A binder for this site has to satisfy a chemically mixed surface, where a helix lies beside a strand and its neighbouring loops, and greasy side chains mingle with charges and backbone groups that need hydrogen-bond partners. The target is a DUF6894 family protein from an unclassified Bradyrhizobium, and the binder is an antibody Fv. All structures and effects described here are computed predictions, judged at the interface and not measured.

Target sequence: MILGHSFSMPHYHFELANGHRIPDPRGLHCKDNDDAIAKAHQIAHAMAFEVGETPRCLVVVDDEGNDLCKVPIAPAP

Starting antibody: VH: EVQLVESGGGLVQPGGSLRLSCAASGFTFKKYEMSWVRQAPGKGPEWVANIDPVGTIIHYVDSVKGRFTISRDNAKNSLYLQMNSLRAEDTAVYYCAREDLRGLNFDYWGQGTLVTVSS VL: DIQMTQSPSSLSASVGDRVTVTCRASEFVYEILNWYQQKPGKAPKVLIYAASSLQSGVPSRFSGSGSGTDFTLTISSLQPEDFATYYCQQNLYYPTTFGQGTKLEIK

Predicted structure:
């Protein structure tokens, strides 16, 4: 379901999974699940600029607390 | 060398229970997410459950929710799967699998333990 | 849940052949797709991760390509030890899901 209203867009949280979960208390309002996942890829890409860092994942959490997907934060091999 | 050794499989009647164990060695077990993956005869693998390194974030495939419980004991380097209310469709080889630290793939698997649910 | 459909279901080939196997995801999974090899009586072994990255220790005759929904595994020159079943896996969405497999047999 895509919400087209500016103040009623779904709220998502982008939690870092690095041996434990780091909360994202602020979150982002995204149009729908697809938009949230696309934003997760953008965030993960931006975080992956350092070669040699211990790899981590970004978990997209919906406003019901469900884990939707897990995006790797990984530099190219 | 990384090793994962499953045990606890066997023959059980529908409605019965089994507890699977996986003994891990050759790596720092507590750093890794771990999964159970099962494979029914003649079929592809089906992911069943995973558990984060701390043991607090857990996911299940829908068909086992409420019946199966994944757990780990980091002091014993062990992964467990408590299986209750077993059904014929739970019949499979059950593999213990280590998730890559990046969360990309299952980079090491055990040899599996066979669970048969049959009258 | 994301359906992963492999094609063909089975394939006969000779040593030295170039073979390709395809995998289609029912939803866009970006490049978060893996390929596994399984021999009878053995656990699966990862060959390719992130669509195109070769797992350490895997021979360079294996390669992967694709993104989004359509993916290909290629073996450039088939060896006797490559006769096995191959599975793709999407690992973006919960739950992670595997294809039904492609069995590669000796012609």
């Amino acid at each position: 379901m895509i919400l087209g209203h500016s103040f009623s867009m779904p709220h998502y949280h982008f939690e870092l999974a690095n041996g434990h979960r780091i909360p994202d208390p602020r979150g982002l309002h995204c149009k729908d699940n697809d938009d949230a996942i696309a934003k997760a890829h953008q965030i993960a890409h931006a975080m992956a600029f350092e070669v040699g860092e211990t790899p981590r994942c970004l978990v997209v959490v919906d406003d019901e607390g469900n884990d939707l997907c897990k995006v790797p934060i990984a530099p190219a091999p | 060398e990384v090793q994962l050794v499953e045990s606890g499989g066997g023959l059980v009647q529908p409605g019965g229970s089994l507890r699977l164990s996986c003994a891990a060695s050759g790596f720092t077990f507590k750093k890794y997410e771990m999964s159970w993956v099962r494979q029914a005869p003649g079929k592809g693998p089906e992911w069943v459950a995973n558990i984060d390194p701390v043991g607090t974030i857990i996911h299940y495939v829908d068909s086992v929710k409420g019946r199966f419980t994944i757990s780990r004991d980091n002091a014993k380097n062990s992964l467990y799967l408590q299986m209750n209310s077993l059904r014929a469709e739970d019949t499979a080889v059950y593999y213990c699998a280590r998730e890559d630290l990046r969360g990309l793939n299952f980079d090491y698997w055990g040899q599996g333990t066979l669970v048969t649910v049959s009258s | 849940d994301i359906q992963m459909t492999q094609s063909p279901s089975s394939l006969s080939a000779s040593v030295g052949d170039r073979v390709t196997v395809t995998c289609r995801a029912s939803e866009f999974v970006y490049e978060i797709l893996n390929w596994y090899q399984q021999k009878p009586g053995k656990a699966p072994k990862v060959l390719i991760y992130a669509a195109s990255s070769l797992q350490s220790g895997v021979p360079s005759r294996f390669s992967g390509s694709g993104s989004g929904t359509d993916f290909t595994l290629t073996i450039s020159s088939l060896q006797p030890e490559d006769f096995a079943t191959y599975y793709c896996q999407q690992n973006l969405y919960y739950p992670t899901t595997f294809g039904q497999g492609t069995k590669l047999e000796i012609k």

Numbering runs sequentially along each chain, without an antibody numbering scheme. Each round mutates the template, meaning the best design so far.

Would heavy-chain L104M with light-chain Y30H/I32L/S53G be a gain or a loss for predicted binding? Heavy-chain L104 and light-chain I32 rest on target P72, Y30 lies against target I37 and H41, and S53 has no steady partner.

A loss, so the template stays. The first three replacements keep the same partners, G53 grazes target P77, and light-chain Y93 adds target L68. These contacts do not explain the drop.

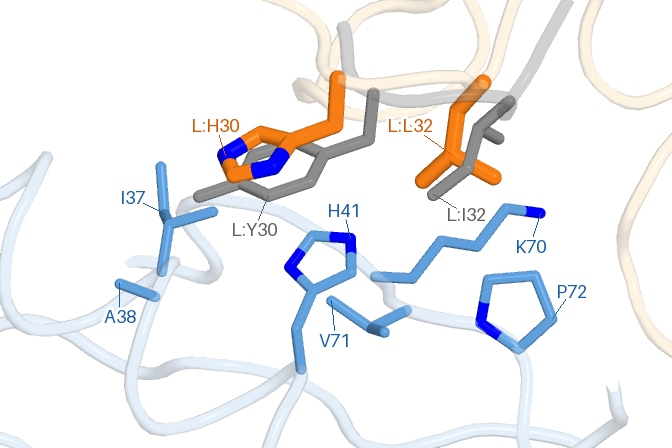
Light-chain Y30H/I32L near target I37, H41 and P72, with old side chains gray, new ones orange and the target blue. Here and below, any dashes link polar atoms that lie close in one sampled model; only those that persist from model to model count as bonds in the text.

True or false: heavy-chain P53R with light-chain I32T/Y93F/Y94R weakens predicted binding? P53 sits on target G19, I32 on target P72 and Y93 on target I37. Y94, in CDR-L3, covers target D67 through K70 and makes a backbone hydrogen bond to L68.

True, and by a lot. The antibody has no reliable placement. An arginine at 94 may sit poorly beside target K70, but four changes share the blame.

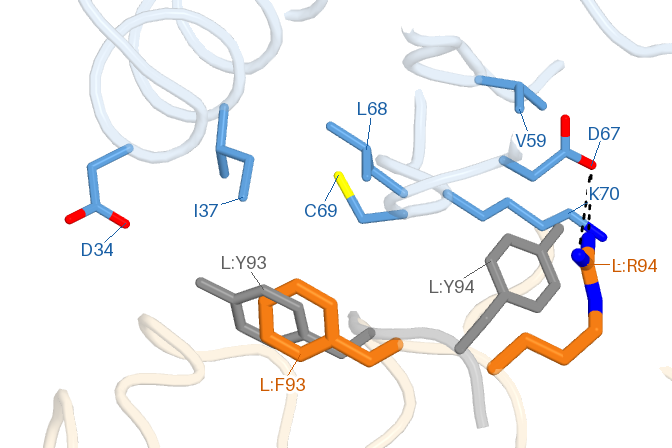
Light-chain Y93F/Y94R near target I37 and D67 through K70.

Is the antibody predicted to bind worse after heavy-chain G103Q with light-chain Y30F/L92Y/Y94T? G103 skims target C57 and K70, and L92 presses on target I37 and C69 while bonding backbone to backbone with K70. Y30 and Y94 hold the target's helix and strand, respectively.

Yes, much worse, with no trustworthy pose. Crowding at 92 or 103 and lost bulk at 94 are all plausible causes.

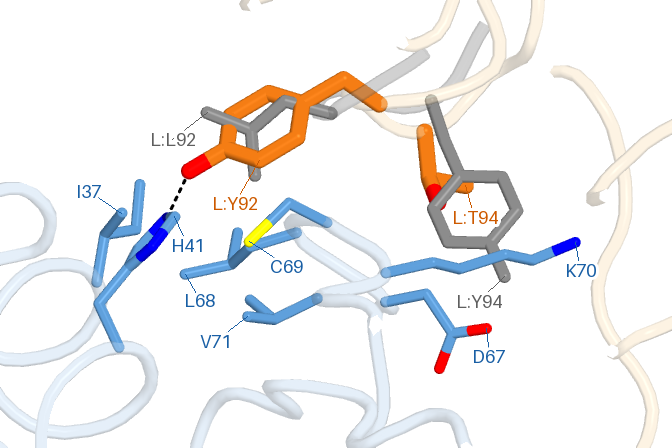
Light-chain L92Y/Y94T near target I37 and D67 through K70.

Heavy-chain E33D/I57A/L101I with light-chain Y94I: keep or toss? E33 forms a salt bridge with target K70, I57 leans on target R21, L101 brushes target P55, and Y94 spans target D67 through K70.

Keep; predicted binding improves, and this becomes the template. D33 preserves the bridge, A57 only grazes R21, and I101 brushes target R56 as well as P55. I94 gives up K70 but retains the other strand contacts and the backbone bond. Light-chain E31 now touches and hydrogen-bonds to target H41. The antibody may be settling slightly differently, though no single mutation can take the credit.

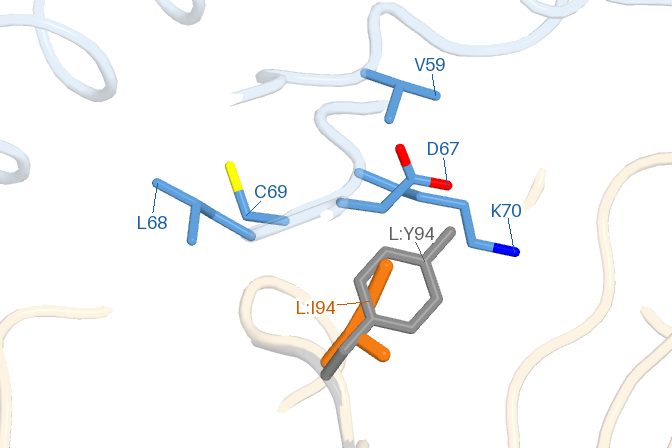
Light-chain Y94I beside target D67, L68, C69 and K70.

Is light-chain Y93A, which removes the ring lying on target I37, expected to enhance or reduce affinity?

It is expected to reduce it sharply, and no dependable pose remains. Since this mutation comes alone, the tyrosine evidently matters, probably because it covers a greasy isoleucine that alanine cannot reach.

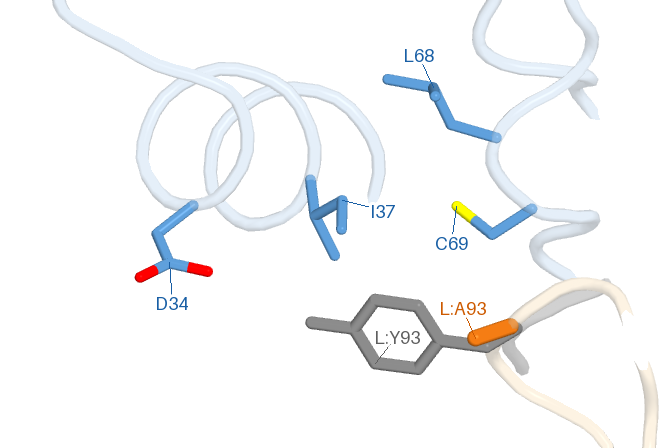
Light-chain Y93A near target D34, I37, L68 and C69.

Does heavy-chain D33E/V54M with light-chain E31D/Y93L affect predicted binding? D33 pairs with target K70, V54 rests on target H20, E31 bonds to target H41, and Y93 covers target I37.

It seems to: binding weakens. E33 and M54 keep their partners, but the shorter D31 loses H41, and L93 only skims target I37, L68 and C69. Looser contact with the helix is a likely cause, although the mutations are not tested separately.

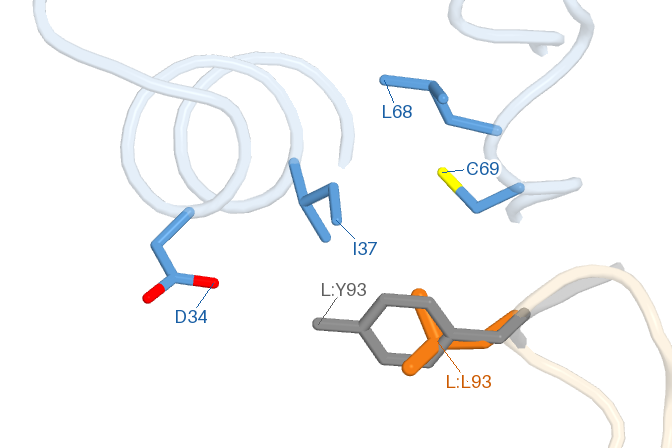
Light-chain Y93L near target I37, L68 and C69.

Would light-chain Y30E be a gain or a loss? In the current template, this CDR-L1 tyrosine lies against target A38 and H41 and hydrogen-bonds to the A38 backbone.

A large predicted loss. The glutamate touches and bonds to H41 but leaves A38. Light-chain E31 loses H41 and heavy-chain D33 loses target K70, while light-chain Y93 picks up target L68. A broad ring probably suits this helix face better than a second acid competing with E31 for the same histidine.

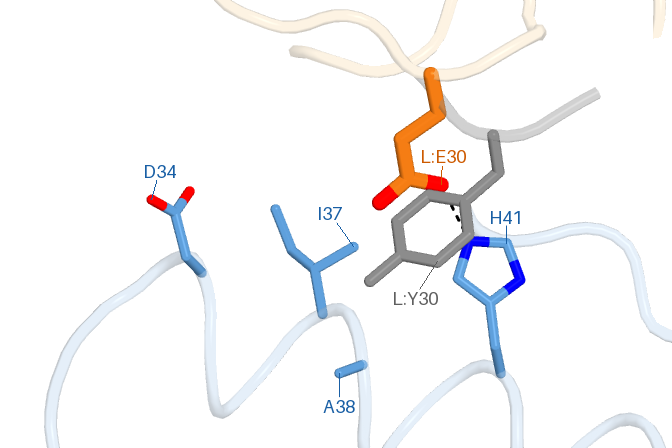
Light-chain Y30E beside target I37, A38 and H41.

True or false: the antibody is predicted to bind less well with light-chain I94H? The isoleucine lies along target D67, L68 and C69, with its backbone bonded to L68.

True, far less well, and its placement becomes uncertain. Tyrosine fits here in the starting design, so a ring as such is unlikely to be the trouble. Histidine may be too polar for this patch.

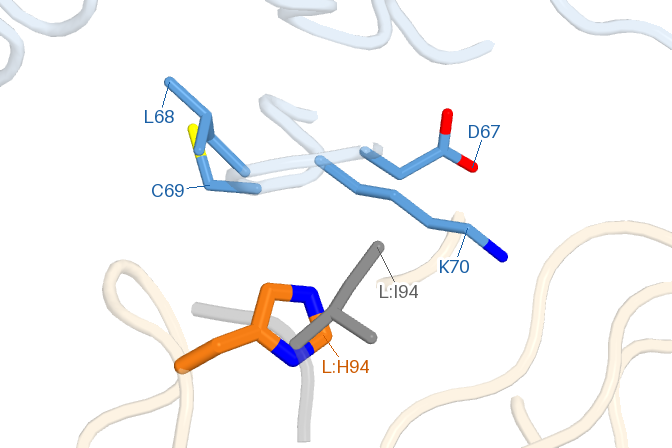
Light-chain I94H beside target D67 through K70.

Is the antibody a worse binder after light-chain Y30H/I32V/S53R/L92V? Y30 holds target A38 and H41, I32 meets target P72, S53 grazes target P77, and L92 contacts target I37, C69 and the K70 backbone.

Yes, it is predicted to be far worse, with no settled pose. Three contacting side chains shrink together, which probably loosens the fit.

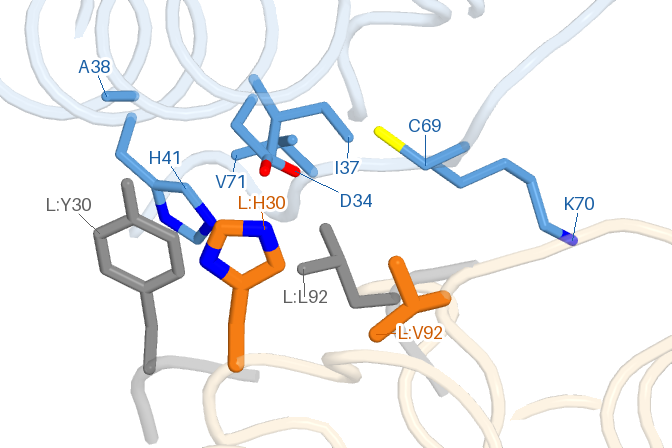
Light-chain L92V/Y30H near target I37, A38, H41 and C69.

Heavy-chain K31I/R102S with light-chain I32A/Y93N: keep or toss? K31 has no regular partner, while R102 rests on target P55, I32 on target P72 and Y93 on target I37.

Toss; predicted binding falls steeply and no credible pose emerges. Losing the ring at 93 could be enough, as Y93A suggests, so this says little about the other three positions.

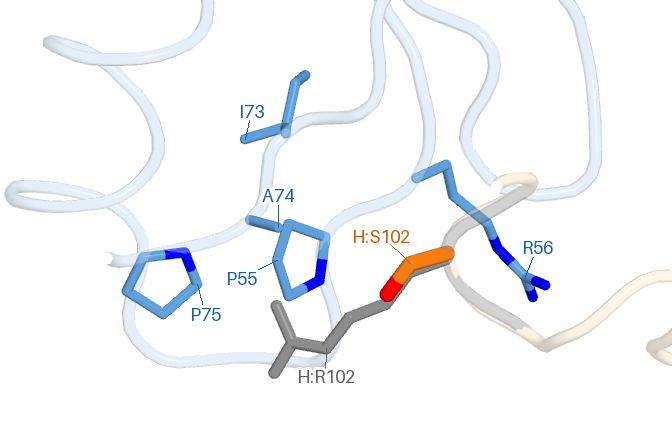
Heavy-chain R102S near target P55, R56 and I73, with the variant laid onto the template's pose.

Is heavy-chain D33E/D52N with light-chain Y93S/I94N expected to raise or lower affinity? D33 bridges to target K70, D52 brushes target G19 and H20, and Y93 and I94 cover target I37 and D67 through C69.

It is expected to lower it greatly, leaving the pose unresolved. Glutamate at 33 bridges well enough in other designs, so suspicion falls mainly on the two small polar residues in CDR-L3.

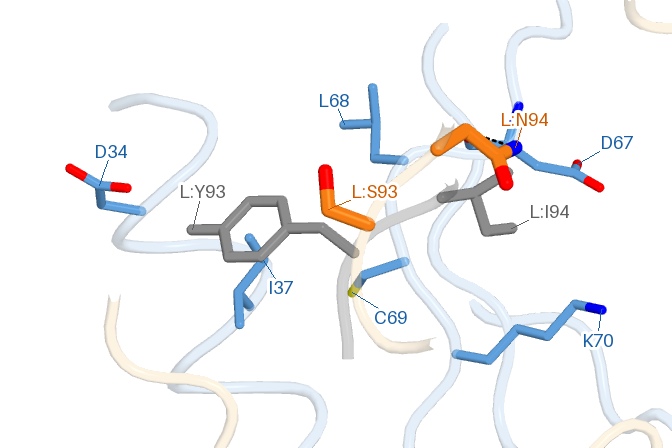
Light-chain I94N/Y93S near target I37 and D67 through K70.

Does light-chain I94S, which replaces the side chain lying on target D67 through C69, affect predicted binding?

It seems to: binding weakens severely, and the antibody cannot be placed with confidence. Serine could make the same backbone bond to target L68, which suggests that this bond needs nonpolar bulk beside it.

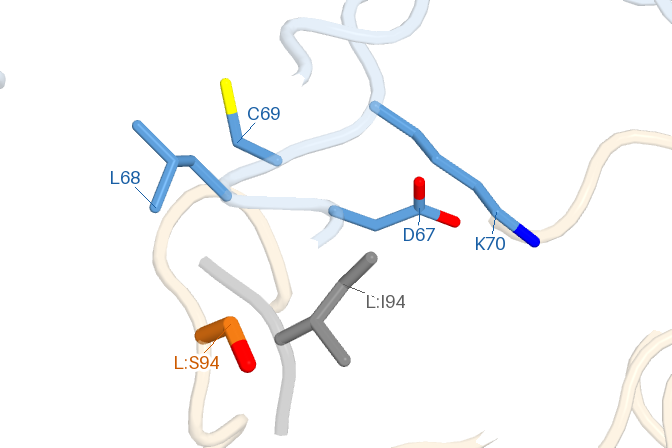
Light-chain I94S beside target D67, L68 and C69.

Would light-chain I94Y, restoring the original residue against target D67 through C69, be a gain or a loss?

Neither; predicted binding is about the same, and I94 stays. Tyrosine keeps the backbone bond and reaches target K70 again, while light-chain Y30 and Y93 add target I37 and L68, respectively. In exchange, heavy-chain D33 loses its bridge and light-chain E31 loses target H41. Either large, mostly nonpolar residue appears to serve, so the fourth round's gain is unlikely to come from Y94I alone.

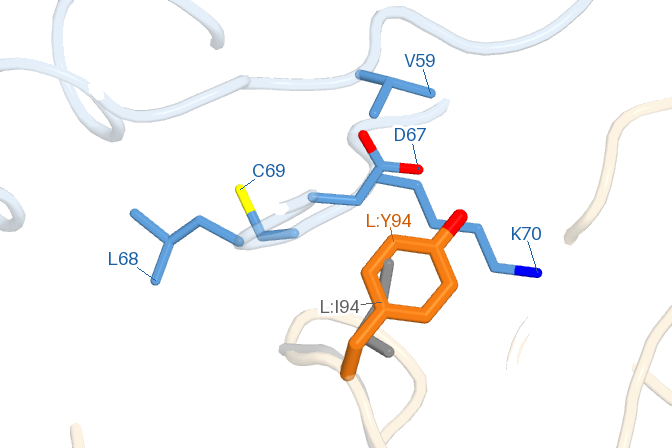
Light-chain I94Y beside target D67 through K70.

True or false: heavy-chain P53Y/A57V with light-chain Y93T/I94V lowers predicted binding? P53 sits on target G19, A57 grazes target R21, Y93 covers target I37, and I94 lines target D67 through C69.

True, and heavily, with no convincing pose. Shrinking both CDR-L3 residues is a likely cause, though a tyrosine crowding G19 could contribute.

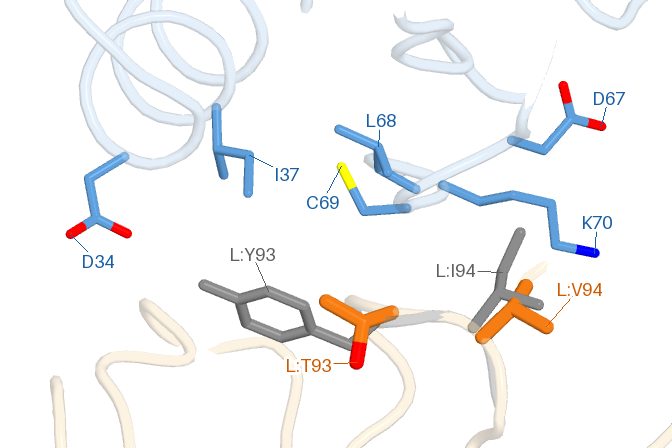
Light-chain I94V/Y93T near target I37 and D67 through C69, with the variant laid onto the template's pose.

Is the antibody predicted to bind worse after heavy-chain R102K? This CDR-H3 arginine leans on target P55.

No, it is predicted to bind better, and this becomes the template. The lysine hydrogen-bonds to target T54 and to the backbones of P55 and I73, and lies against R56. The charge is unchanged, so shape is the probable explanation: a compact ammonium tip can fit among several oxygens where arginine's broad, flat end may not.

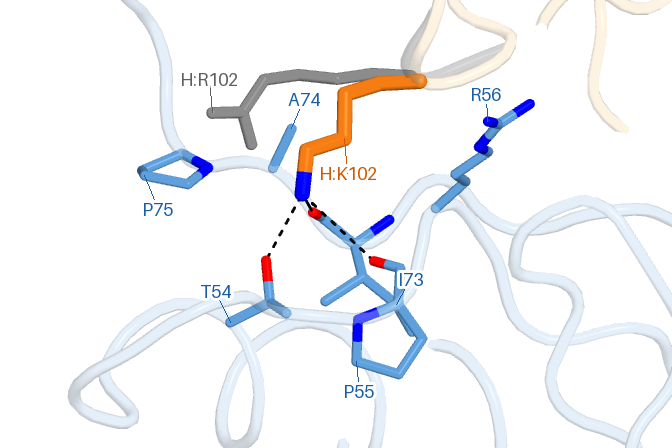
Heavy-chain R102K among target T54, P55, R56 and I73.

Light-chain Y30A/I32V/S53G/L92A: keep or toss? Y30 lies on target A38 and H41, I32 on target P72, and L92 on target I37 and C69 with a backbone bond to K70. S53 skims target P77.

Toss; predicted binding is far worse and the pose is indeterminate. The alanines probably strip too much cover from the helix and strand, though their separate effects are unknown.

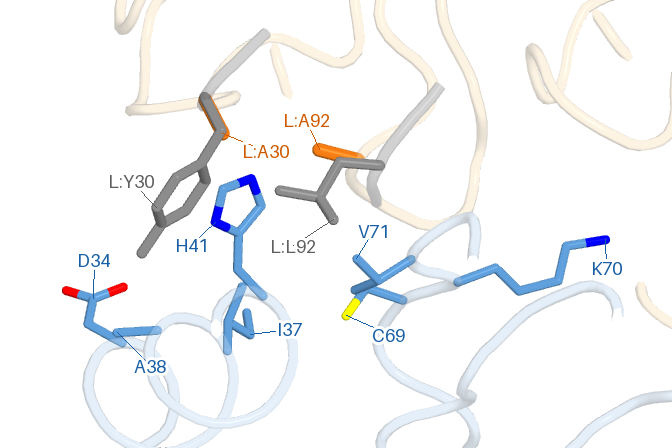
Light-chain L92A/Y30A near target I37, A38, H41 and C69, with the variant laid onto the template's pose.

Is light-chain S53L, at a CDR-L2 position that just brushes target P77, expected to enhance or reduce affinity?

It is expected to do neither, and the template stands. The leucine finds no steady partner, while light-chain E31 picks up P77. This position appears too peripheral for extra bulk to help.

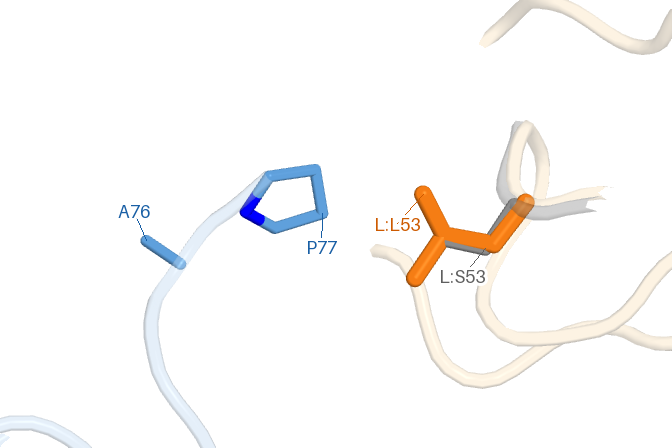
Light-chain S53L near target A76 and P77.

The best design overall carries heavy-chain E33D/I57A/L101I/R102K and light-chain Y94I. It is predicted to bind far better than the start, with a confidently modelled interface.

Final antibody: VH: EVQLVESGGGLVQPGGSLRLSCAASGFTFKKYDMSWVRQAPGKGPEWVANIDPVGTAIHYVDSVKGRFTISRDNAKNSLYLQMNSLRAEDTAVYYCAREDIKGLNFDYWGQGTLVTVSS VL: DIQMTQSPSSLSASVGDRVTVTCRASEFVYEILNWYQQKPGKAPKVLIYAASSLQSGVPSRFSGSGSGTDFTLTISSLQPEDFATYYCQQNLYIPTTFGQGTKLEIK

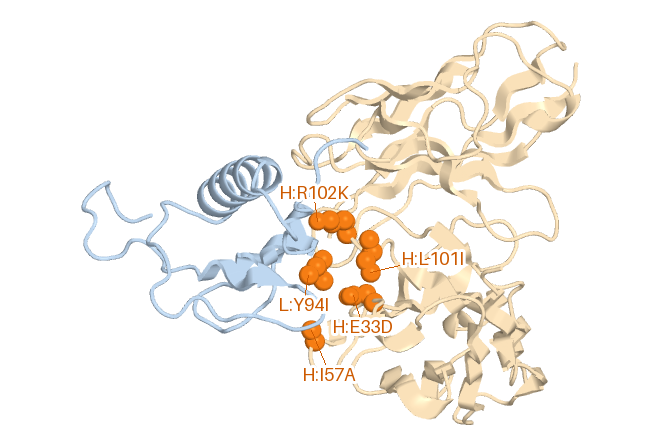
The final complex, with the target pale blue, the antibody pale orange and the changed side chains as orange spheres.

What does this target want from a binder? The predictions favor substantial, largely nonpolar side chains over its helix and adjoining strand. That means light-chain tyrosines at 30 and 93 against target A38, H41 and I37, and isoleucine or tyrosine at 94 along target D67 through C69. Light-chain L92 shares the backbone bonding to that strand with residue 94, and light-chain I32 and heavy-chain L104 cover target P72, although these three are never mutated alone.

Around this core, the predictions favor lysine at heavy-chain 102 for the oxygens of target T54, P55 and I73. The best model also sets heavy-chain D33 and E99 against target K70, heavy-chain H59 against target D67, and light-chain E31 against target H41. The changes to avoid are small residues at light-chain 93, serine or histidine at 94, and glutamate at 30.